# Mutating an antibody Fv against a DUF2007 protein

The target is a bacterial DUF2007 domain-containing protein: MSDQEAAVAELERVGFRVVRRTSALVFLVHPEYPGLLVRVGTVFVVAERDGVEQARQRLETLDVETLLGRAKEQRTEPME

The starting Fv, numbered sequentially along each chain: VH: QVQLQQSAAELARPGASVKMSCKASGYSSANYFMHWVKQRPGQGLEWIGYIDLFEGITEYNQNFKDKTTLTADKSSSTAYMQLNSLTSEDSAVYYCARENILNRLDYWGQGTLVTVSA VL: DIVLTQSPASLAVSLGQRATISCRASESVIYNGNNFLNWFQQTPGQPPKLLIYGASNLESGVPARFSGSGSGTDFSLNIHPMEEDDTAMYFCQQLKNSHTTFGGGTKLEIK

Computed backbone of the complex, before any changes:
């Protein structure tokens, strides 16, 4: 199982649903977090709300609770 | 407030290359794709491909894979399309269009006219 | 690639009447329970304008006289009542997978 497949599976396990998939990217939403979009790439998992990146983690170190917490708390800060 | 501003019309000779730009303003997001679409006079819309501005991932219509190169500059929120080995068949308006991930091409540039003549 | 076939190629409709444009896909455009089929309007010299997304959802700012219906492979765009401003080309578009395609277009005119 690739790191991408593992990240997607973990996100699905906690209630995310895949809404778009390309050759290299998977996009997920969660019904309990309206406006939150999670992108699983080849290196990073990125959470975005209303077009603004909220959180970013490497695939191999994905921690969904931290990803969700930072995404909810980082309303206006630019990504580093 | 989102705007897509495309570069000026191009007049080119057969065999040349042109590179056009599409600058996004009012918004920058890792979760959108920039699509490119060709329209010849009086004709329908032909999808060329897209680029993901965050990781630079591209997808091409096979009919355009050898004709076009899609690139981007994240720092300026600008997508580029280069057309190579121009022929009269490349004379068209070329649009950029933003995809909101949920399959909505919601904002379009004004188009760049390319005219190829001897 | 999914081929989209629009019909008719040209349509003339009297003011106040109903215009109906069809789009048929060569395979289902459903992904994860949703239809990935959009409708666009294009007037001469202008870029396309999104009217309907997800087969039946009206884009913000589009008049309610536009509606979309259908699922899977067979879709329709309806305009009722027809107004002068509706004279344009209309395209369906699918974005089910990584590759999008467009229908061939329908020219709509006032009769």
């Amino acid at each position: 199982m690739s790191d991408q497949e593992a990240a997607v599976a973990e996100l699905e396990r906690v209630g995310f649903r895949v809404v778009r998939r390309t050759s290299a990217l998977v996009f997920l939403v969660h019904p309990e977090y309206p406006g939150l979009l999670v992108r699983v790439g080849t290196v990073f998992v990125v959470a975005e709300r209303d077009g603004v990146e909220q959180a970013r983690q490497r695939l191999e170190t994905l921690d969904v609770e931290t990803l969700l917490g930072r995404a909810k708390e980082q309303r206006t800060e630019p990504m580093e | 407030q989102v705007q897509l501003q495309q570069s000026a019309a191009e007049l080119a000779r057969p065999g040349a290359s042109v590179k056009m730009s599409c600058k996004a303003s009012g918004y920058s997001s890792a979760n959108y794709f920039m699509h490119w679409v060709k329209q010849r006079p009086g004709q329908g819309l032909e999808w060329i491909g897209y680029i993901d501005l965050f990781e630079g991932i591209t997808e091409y219509n096979q009919n355009f894979k050898d004709k076009t190169t899609l690139t981007a500059d994240k720092s300026s929120s600008t997508a580029y399309m280069q057309l190579n080995s121009l022929t009269s068949e490349d004379s068209a308006v070329y649009y950029c269009a933003r995809e909101n991930i949920l399959n909505r091409l919601d904002y379009w540039g004004q188009g760049t006219l390319v005219t190829v003549s001897a | 690639d999914i081929v989209l076939t629009q019909s008719p190629a040209s349509l003339a409709v009297s003011l106040g009447q109903r215009a109906t444009i069809s789009c048929r896909a060569s395979e289902s455009v459903i992904y994860n329970g949703n239809n990935f089929l959009n409708w666009f309007q294009q007037t001469p010299g202008q870029p396309p304008k999104l009217l309907i997304y997800g087969a039946s959802n009206l884009e913000s700012g589009v008049p309610a006289r536009f509606s979309g219906s259908g699922s899977g492979t067979d879709f329709s765009l309806n305009i009722h009542p027809m107004e002068e401003d509706d004279t344009a080309m209309y395209f369906c578009q699918q974005l089910k997978n990584s590759h999008t395609t467009f229908g061939g277009g329908t020219k709509l005119e006032i009769k």

All structures and effects on binding described here are computed, not measured.

## Heavy-chain CDR1

The first mutant is heavy-chain Ser29His + Phe33Gln. Ser29 hydrogen-bonds to target Glu48 and rests against Gly51, while Phe33 covers target Thr22, Leu25 and Phe27. Predicted affinity falls far below that of the starting design, which stays in place. The mutant cannot be placed reliably on the target, so its contacts are unknown. A polar amide may suit the largely hydrophobic patch poorly, or histidine may be too bulky at position 29; the two effects cannot be separated.

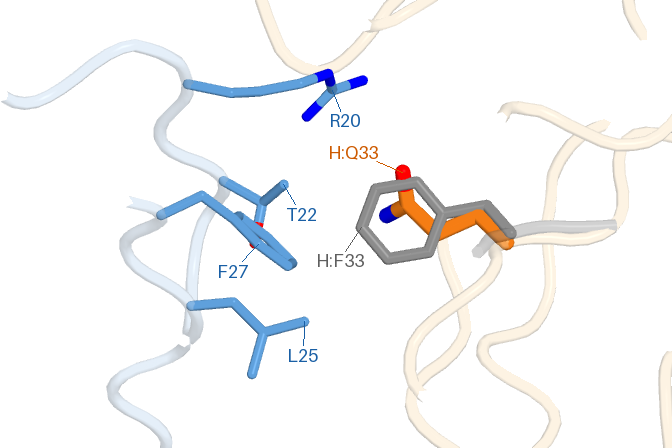
Heavy-chain Phe33Gln, overlaid on the earlier pose near target Arg20, Thr22, Leu25 and Phe27, with the old side chain gray, the new one orange and target residues blue. In every panel, a dashed line is a polar contact in that particular model; the discussion ignores those that don't recur across predictions.

Heavy-chain Ser29Gly, made alone, removes the side chain of that same serine beside target Glu48 and Gly51. The mutant ranks higher and becomes the best design so far. Glycine only grazes Gly51, but hydrogen bonds appear from heavy-chain Asn31 to target Arg39 and from light-chain Tyr31 to target Arg21, as the tyrosine leaves Val19. A more flexible backbone may let the loops settle better.

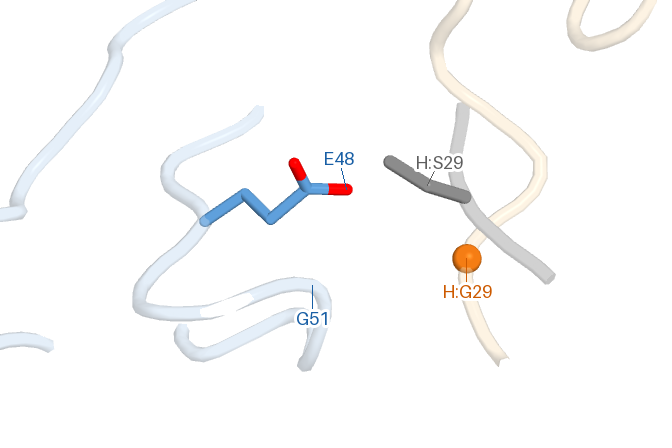
Heavy-chain Ser29Gly beside target Glu48 and Gly51.

## The target's strands, around Arg20 and Arg39

Heavy-chain Ile101Met changes a CDR3 residue that lies against target Phe27 and Leu37. Predicted binding is stronger, and the mutation is carried forward. Methionine keeps both partners, while heavy-chain Glu99 now packs against target Arg20 and light-chain Ser98 against target Thr22. An unbranched, flexible side chain probably adapts to this hydrophobic patch more easily than isoleucine does.

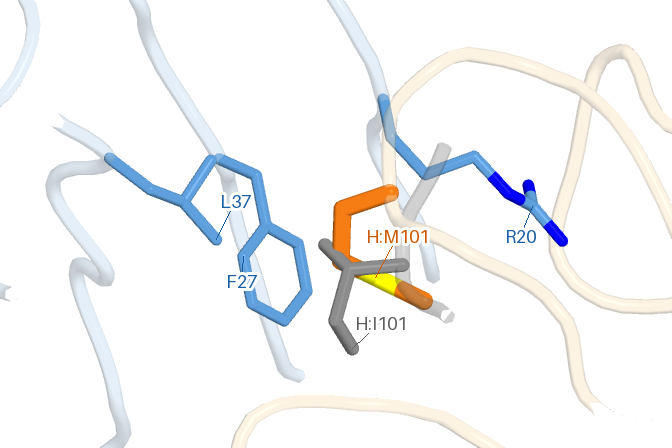
Heavy-chain Ile101Met with target Arg20, Phe27 and Leu37.

Heavy-chain Glu55Gln neutralizes a CDR2 residue that lies along target Arg39, forms a salt bridge with it and hydrogen-bonds to target Thr42. The mutant scores far below the best design so far and is dropped. Glutamine makes only glancing contact with target Leu25 and Arg39, and packing is lost between heavy-chain Asp52 and target Leu25 and between heavy-chain Glu99 and target Arg20. Since the two side chains are nearly the same size, the carboxylate's charge and ability to accept hydrogen bonds are the likely difference.

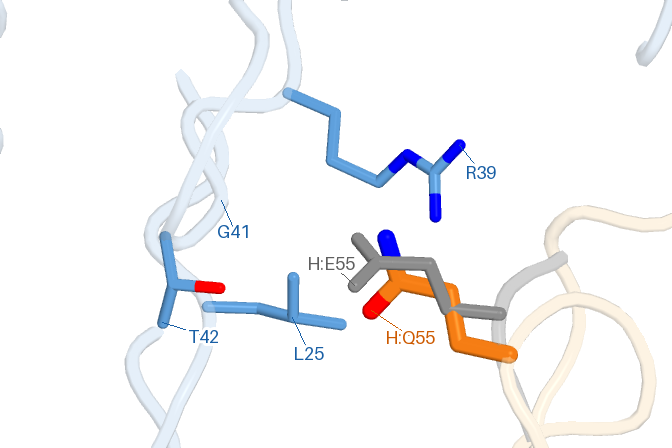
Heavy-chain Glu55Gln among target Leu25, Arg39, Gly41 and Thr42.

Next is heavy-chain Phe54Tyr + light-chain Ser98Tyr. Phe54 sits against target Arg39 and Val46; Ser98 touches target Thr22 and hydrogen-bonds to the backbone of Ser23. Predicted affinity falls, so neither mutation is kept. Tyr54 retains the packing and adds a hydrogen bond to target Glu53. Tyr98 spreads over target Arg21, Thr22 and Ser23 but lacks serine's hydrogen bond, and the backbone of light-chain Leu95 loses its bond to target Arg20. Those lost bonds may outweigh the added contact, though either tyrosine could be responsible.

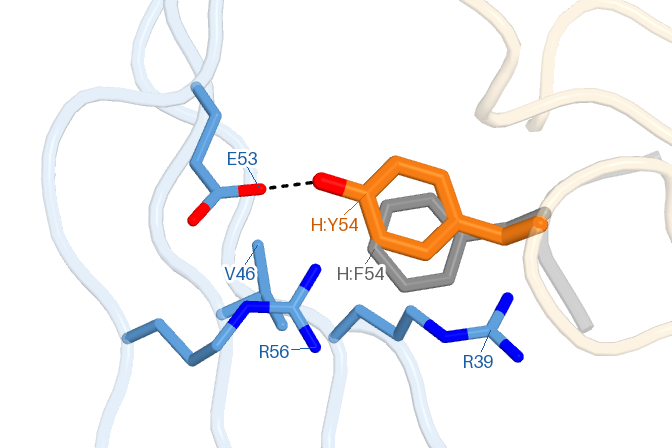
Heavy-chain Phe54Tyr with target Arg39, Val46, Glu53 and Arg56.

Heavy-chain Glu99Gln alters the CDR3 residue that rests on target Arg20 and forms a salt bridge with it. Predicted binding is much weaker, and glutamate stays. Glutamine scarcely reaches the arginine. The backbone of light-chain Asn97 also loses its bond to Arg20, light-chain Ser98 stops packing against target Thr22, and heavy-chain Glu55 shifts its packing from target Arg39 to Gly41. The charge pair appears to anchor the surrounding interface.

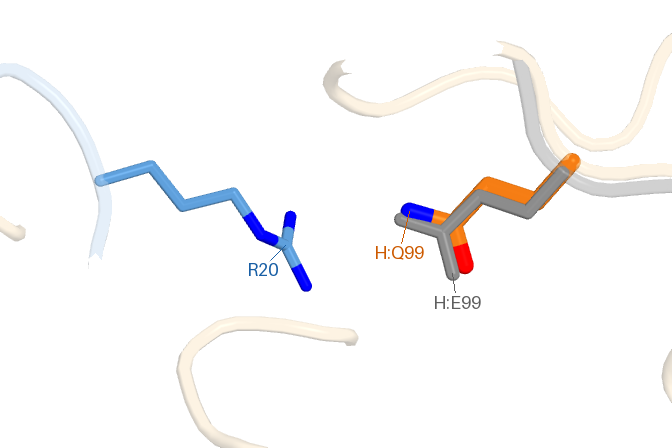
Heavy-chain Glu99Gln at target Arg20, with the earlier binder overlaid on the new pose.

The next mutant combines heavy-chain Phe54Leu + Glu99Asp + Asn103Asp with light-chain Tyr31Phe. Beforehand, Phe54 contacts target Arg39 and Val46, Glu99 pairs with target Arg20, and Asn103 has no lasting partner. Tyr31 lies against target Val18 and Arg21, hydrogen-bonding to the latter. The combination ranks higher, and all four mutations enter the best design so far.

Leu54 keeps only Arg39, Asp99 preserves the salt bridge, and Asp103 brushes Arg20. Phe31 gives up the hydrogen bond but lies along the target strand from Val18 to Arg21. Heavy-chain Glu55 gains bonds to the backbone of target Thr42 and Phe44, and the backbone of heavy-chain Met101 gains one to target Arg20. Broader ring packing and extra negative charge near Arg20 may both help, but no single mutation can be credited.

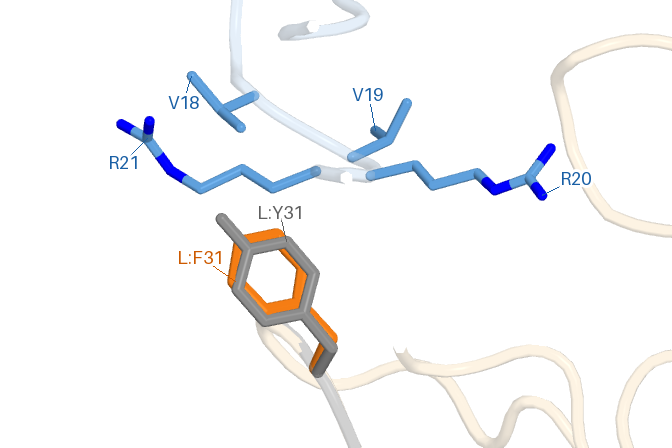
Light-chain Tyr31Phe along target Val18, Val19, Arg20 and Arg21, with the earlier binder overlaid on the new pose.

Heavy-chain Asp99Ser replaces the new salt-bridge partner of target Arg20. The mutant ranks lower, so aspartate is retained. Serine makes no persistent contact with the target. The backbones of light-chain Leu95 and Lys96 pick up hydrogen bonds to Arg20, apparently without making up for the missing charge. Both neutral residues tried at position 99 thus point toward a need for an acid.

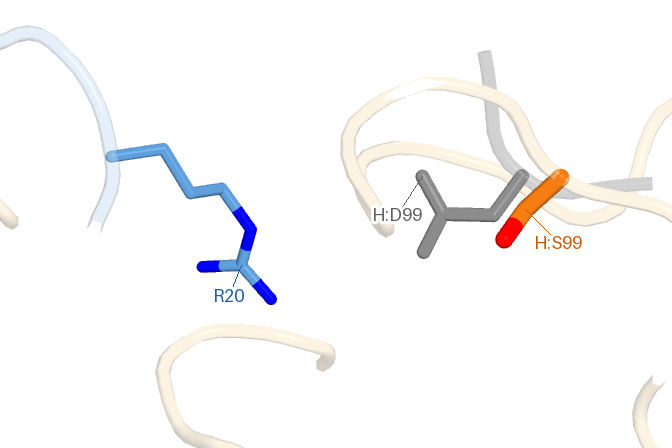
Heavy-chain Asp99Ser beside target Arg20.

## Around the Leu25, Phe27 and Leu37 patch of the target

In heavy-chain Asn31Ser + Phe33Leu, the outgoing asparagine hydrogen-bonds to target Arg39 and Glu48, and the phenylalanine covers target Thr22, Leu25 and Phe27. Predicted affinity rises, and both mutations are carried forward. Ser31 has no stable partner and Leu33 touches only Leu25, while heavy-chain Tyr50 takes up packing against target Thr22. Contacts are mostly lost, so they do not readily explain the gain. Position 33 evidently need not be aromatic, at least alongside Ser31.

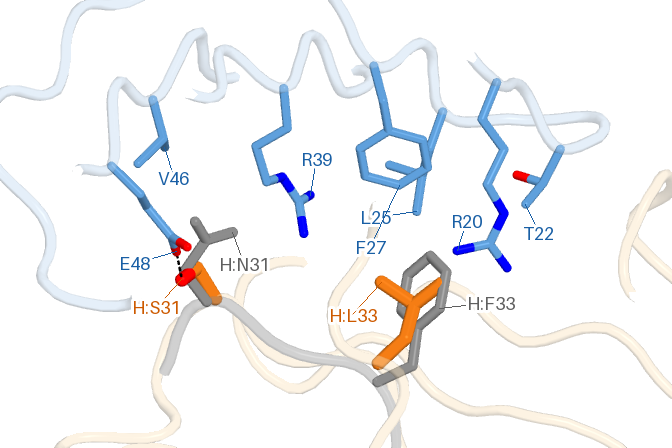
Heavy-chain Asn31Ser + Phe33Leu with target Arg20, Thr22, Leu25, Phe27, Arg39, Val46 and Glu48.

Heavy-chain Leu102Asp puts an acid in place of a CDR3 leucine that leans on target Leu37. It scores below the best design so far and is set aside. Aspartate leaves Leu37 and only skims target Arg20, although heavy-chain Glu55 gains a salt bridge to target Arg39. The likely cost is giving up a hydrophobic contact for a charge that finds no close partner.

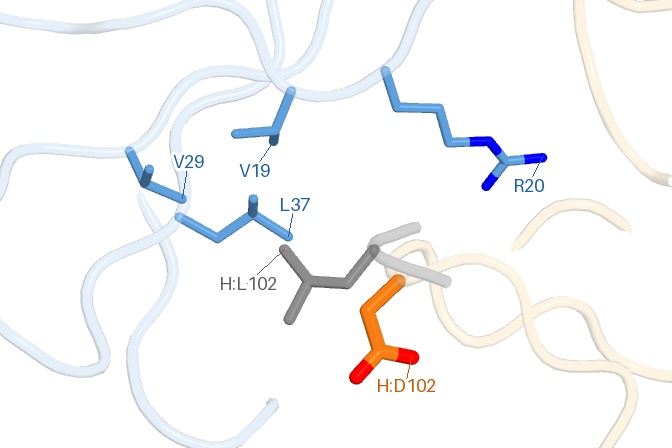
Heavy-chain Leu102Asp near target Val19, Arg20, Val29 and Leu37.

Light-chain Leu95Ile reshapes a CDR3 side chain that packs against target Arg20. Predicted binding weakens, and leucine stays. Isoleucine still touches Arg20 and adds a hydrogen bond to it through its backbone, and the salt bridge from heavy-chain Glu55 to target Arg39 appears again. However, heavy-chain Leu102 loses target Leu37. Branching nearer the backbone may shift the neighboring loop, costing the same hydrophobic contact as in the previous mutant.

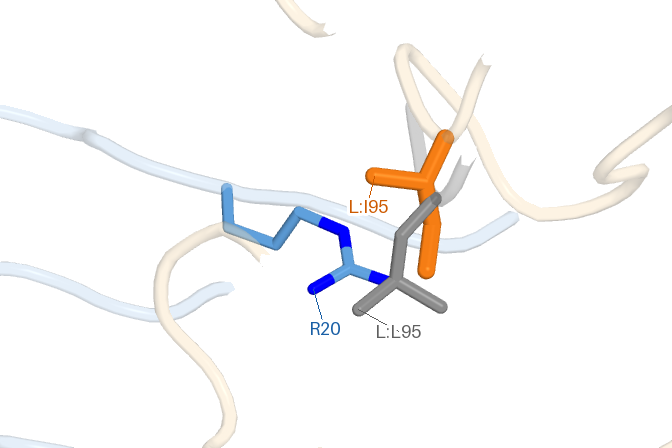
Light-chain Leu95Ile against target Arg20.

## The CDR1 loops of both chains

Heavy-chain Ala30Leu enlarges a residue that has no consistent contact with the target. Predicted affinity is about unchanged, and alanine is kept. Leu30 reaches target Glu53, and its backbone hydrogen-bonds to that of target Gly51. These contacts may be too exposed to solvent to add much.

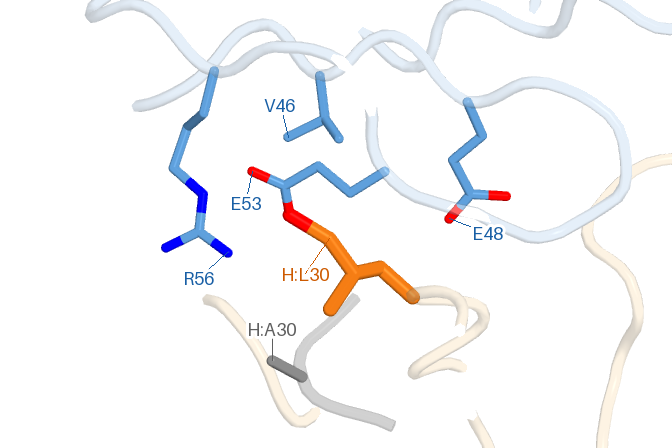
Heavy-chain Ala30Leu near target Val46, Glu48, Glu53 and Arg56, with the earlier binder overlaid on the new pose.

Heavy-chain Tyr27Asn replaces a residue that rests on target Gly51 and hydrogen-bonds to its backbone. The mutant ranks about level with the best design so far and is not adopted. Asparagine has no lasting hold on the target, which suggests that the contact with Gly51 contributes little.

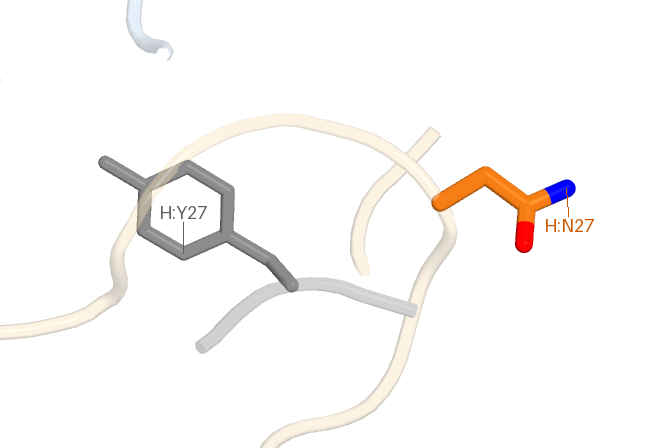
Heavy-chain Tyr27Asn, with the earlier binder overlaid on the new pose and no target residue close enough to draw.

Light-chain Phe36Leu exchanges a ring lying against target Arg20 for a smaller aliphatic group. Predicted binding holds roughly steady, and phenylalanine remains. Leucine packs against the same arginine, so nonpolar contact seems sufficient here, with or without a ring.

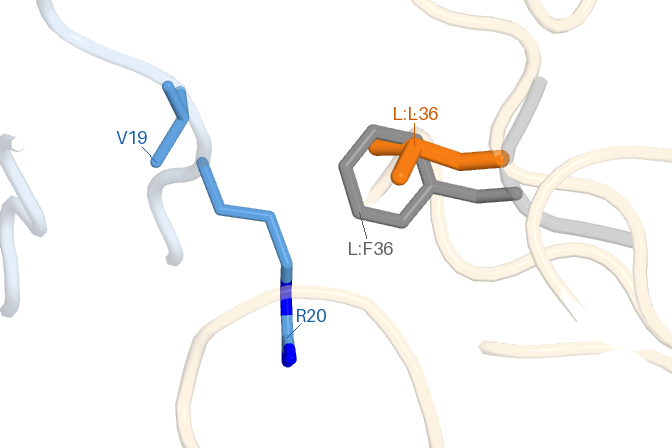
Light-chain Phe36Leu with target Val19 and Arg20.

Heavy-chain Ser28Asn changes a serine with no regular partner on the target. The two designs score about alike, and serine stays. Asparagine only brushes target Gly51 and Val52, probably too lightly to matter.

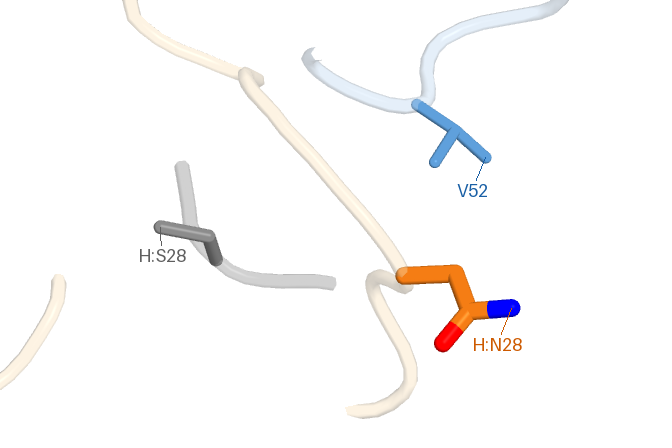
Heavy-chain Ser28Asn near target Val52, with the earlier binder overlaid on the new pose.

## The whole interface

The overall best design carries heavy-chain Ser29Gly + Asn31Ser + Phe33Leu + Phe54Leu + Glu99Asp + Ile101Met + Asn103Asp and light-chain Tyr31Phe. It ranks far higher than the starting design, and its interface is predicted with confidence.

Its sequence: VH: QVQLQQSAAELARPGASVKMSCKASGYSGASYLMHWVKQRPGQGLEWIGYIDLLEGITEYNQNFKDKTTLTADKSSSTAYMQLNSLTSEDSAVYYCARDNMLDRLDYWGQGTLVTVSA VL: DIVLTQSPASLAVSLGQRATISCRASESVIFNGNNFLNWFQQTPGQPPKLLIYGASNLESGVPARFSGSGSGTDFSLNIHPMEEDDTAMYFCQQLKNSHTTFGGGTKLEIK

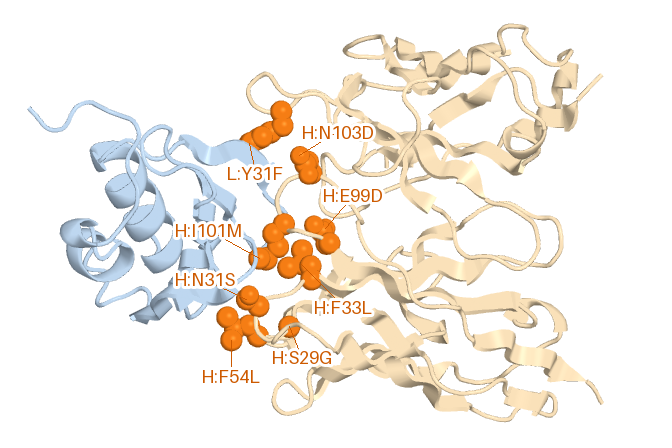
The final complex, with the target pale blue, the binder pale orange and side chains that differ from the start shown as orange spheres.

The predictions favor two acidic anchors on the heavy chain. Aspartate or glutamate at position 99 pairs with target Arg20. Glu55 hydrogen-bonds to the target backbone from Thr42 to Phe44 in the final model, while nearby heavy-chain Asp52 pairs with target Arg39.

Around these anchors, the predictions favor hydrophobic side chains: flexible heavy-chain Met101 over target Phe27 and Leu37, heavy-chain Leu102 on Leu37, and light-chain Leu95 against target Arg20, where light-chain position 36 accepts either phenylalanine or leucine. Heavy-chain Leu33 and Leu54 and light-chain Phe31 fit this pattern, though each is supported only in combination. Glycine is preferred to serine at heavy-chain position 29, whereas the mutations tried at 27, 28 and 30 make little difference.

The predictions argue against neutralizing either anchor, putting an acid at heavy-chain position 102 or placing isoleucine at light-chain position 95. They also disfavor the pairs heavy-chain Ser29His + Phe33Gln and heavy-chain Phe54Tyr + light-chain Ser98Tyr. Keeping the acids and the hydrophobic fit beside them appears to matter more for predicted binding than adding contacts at the edge.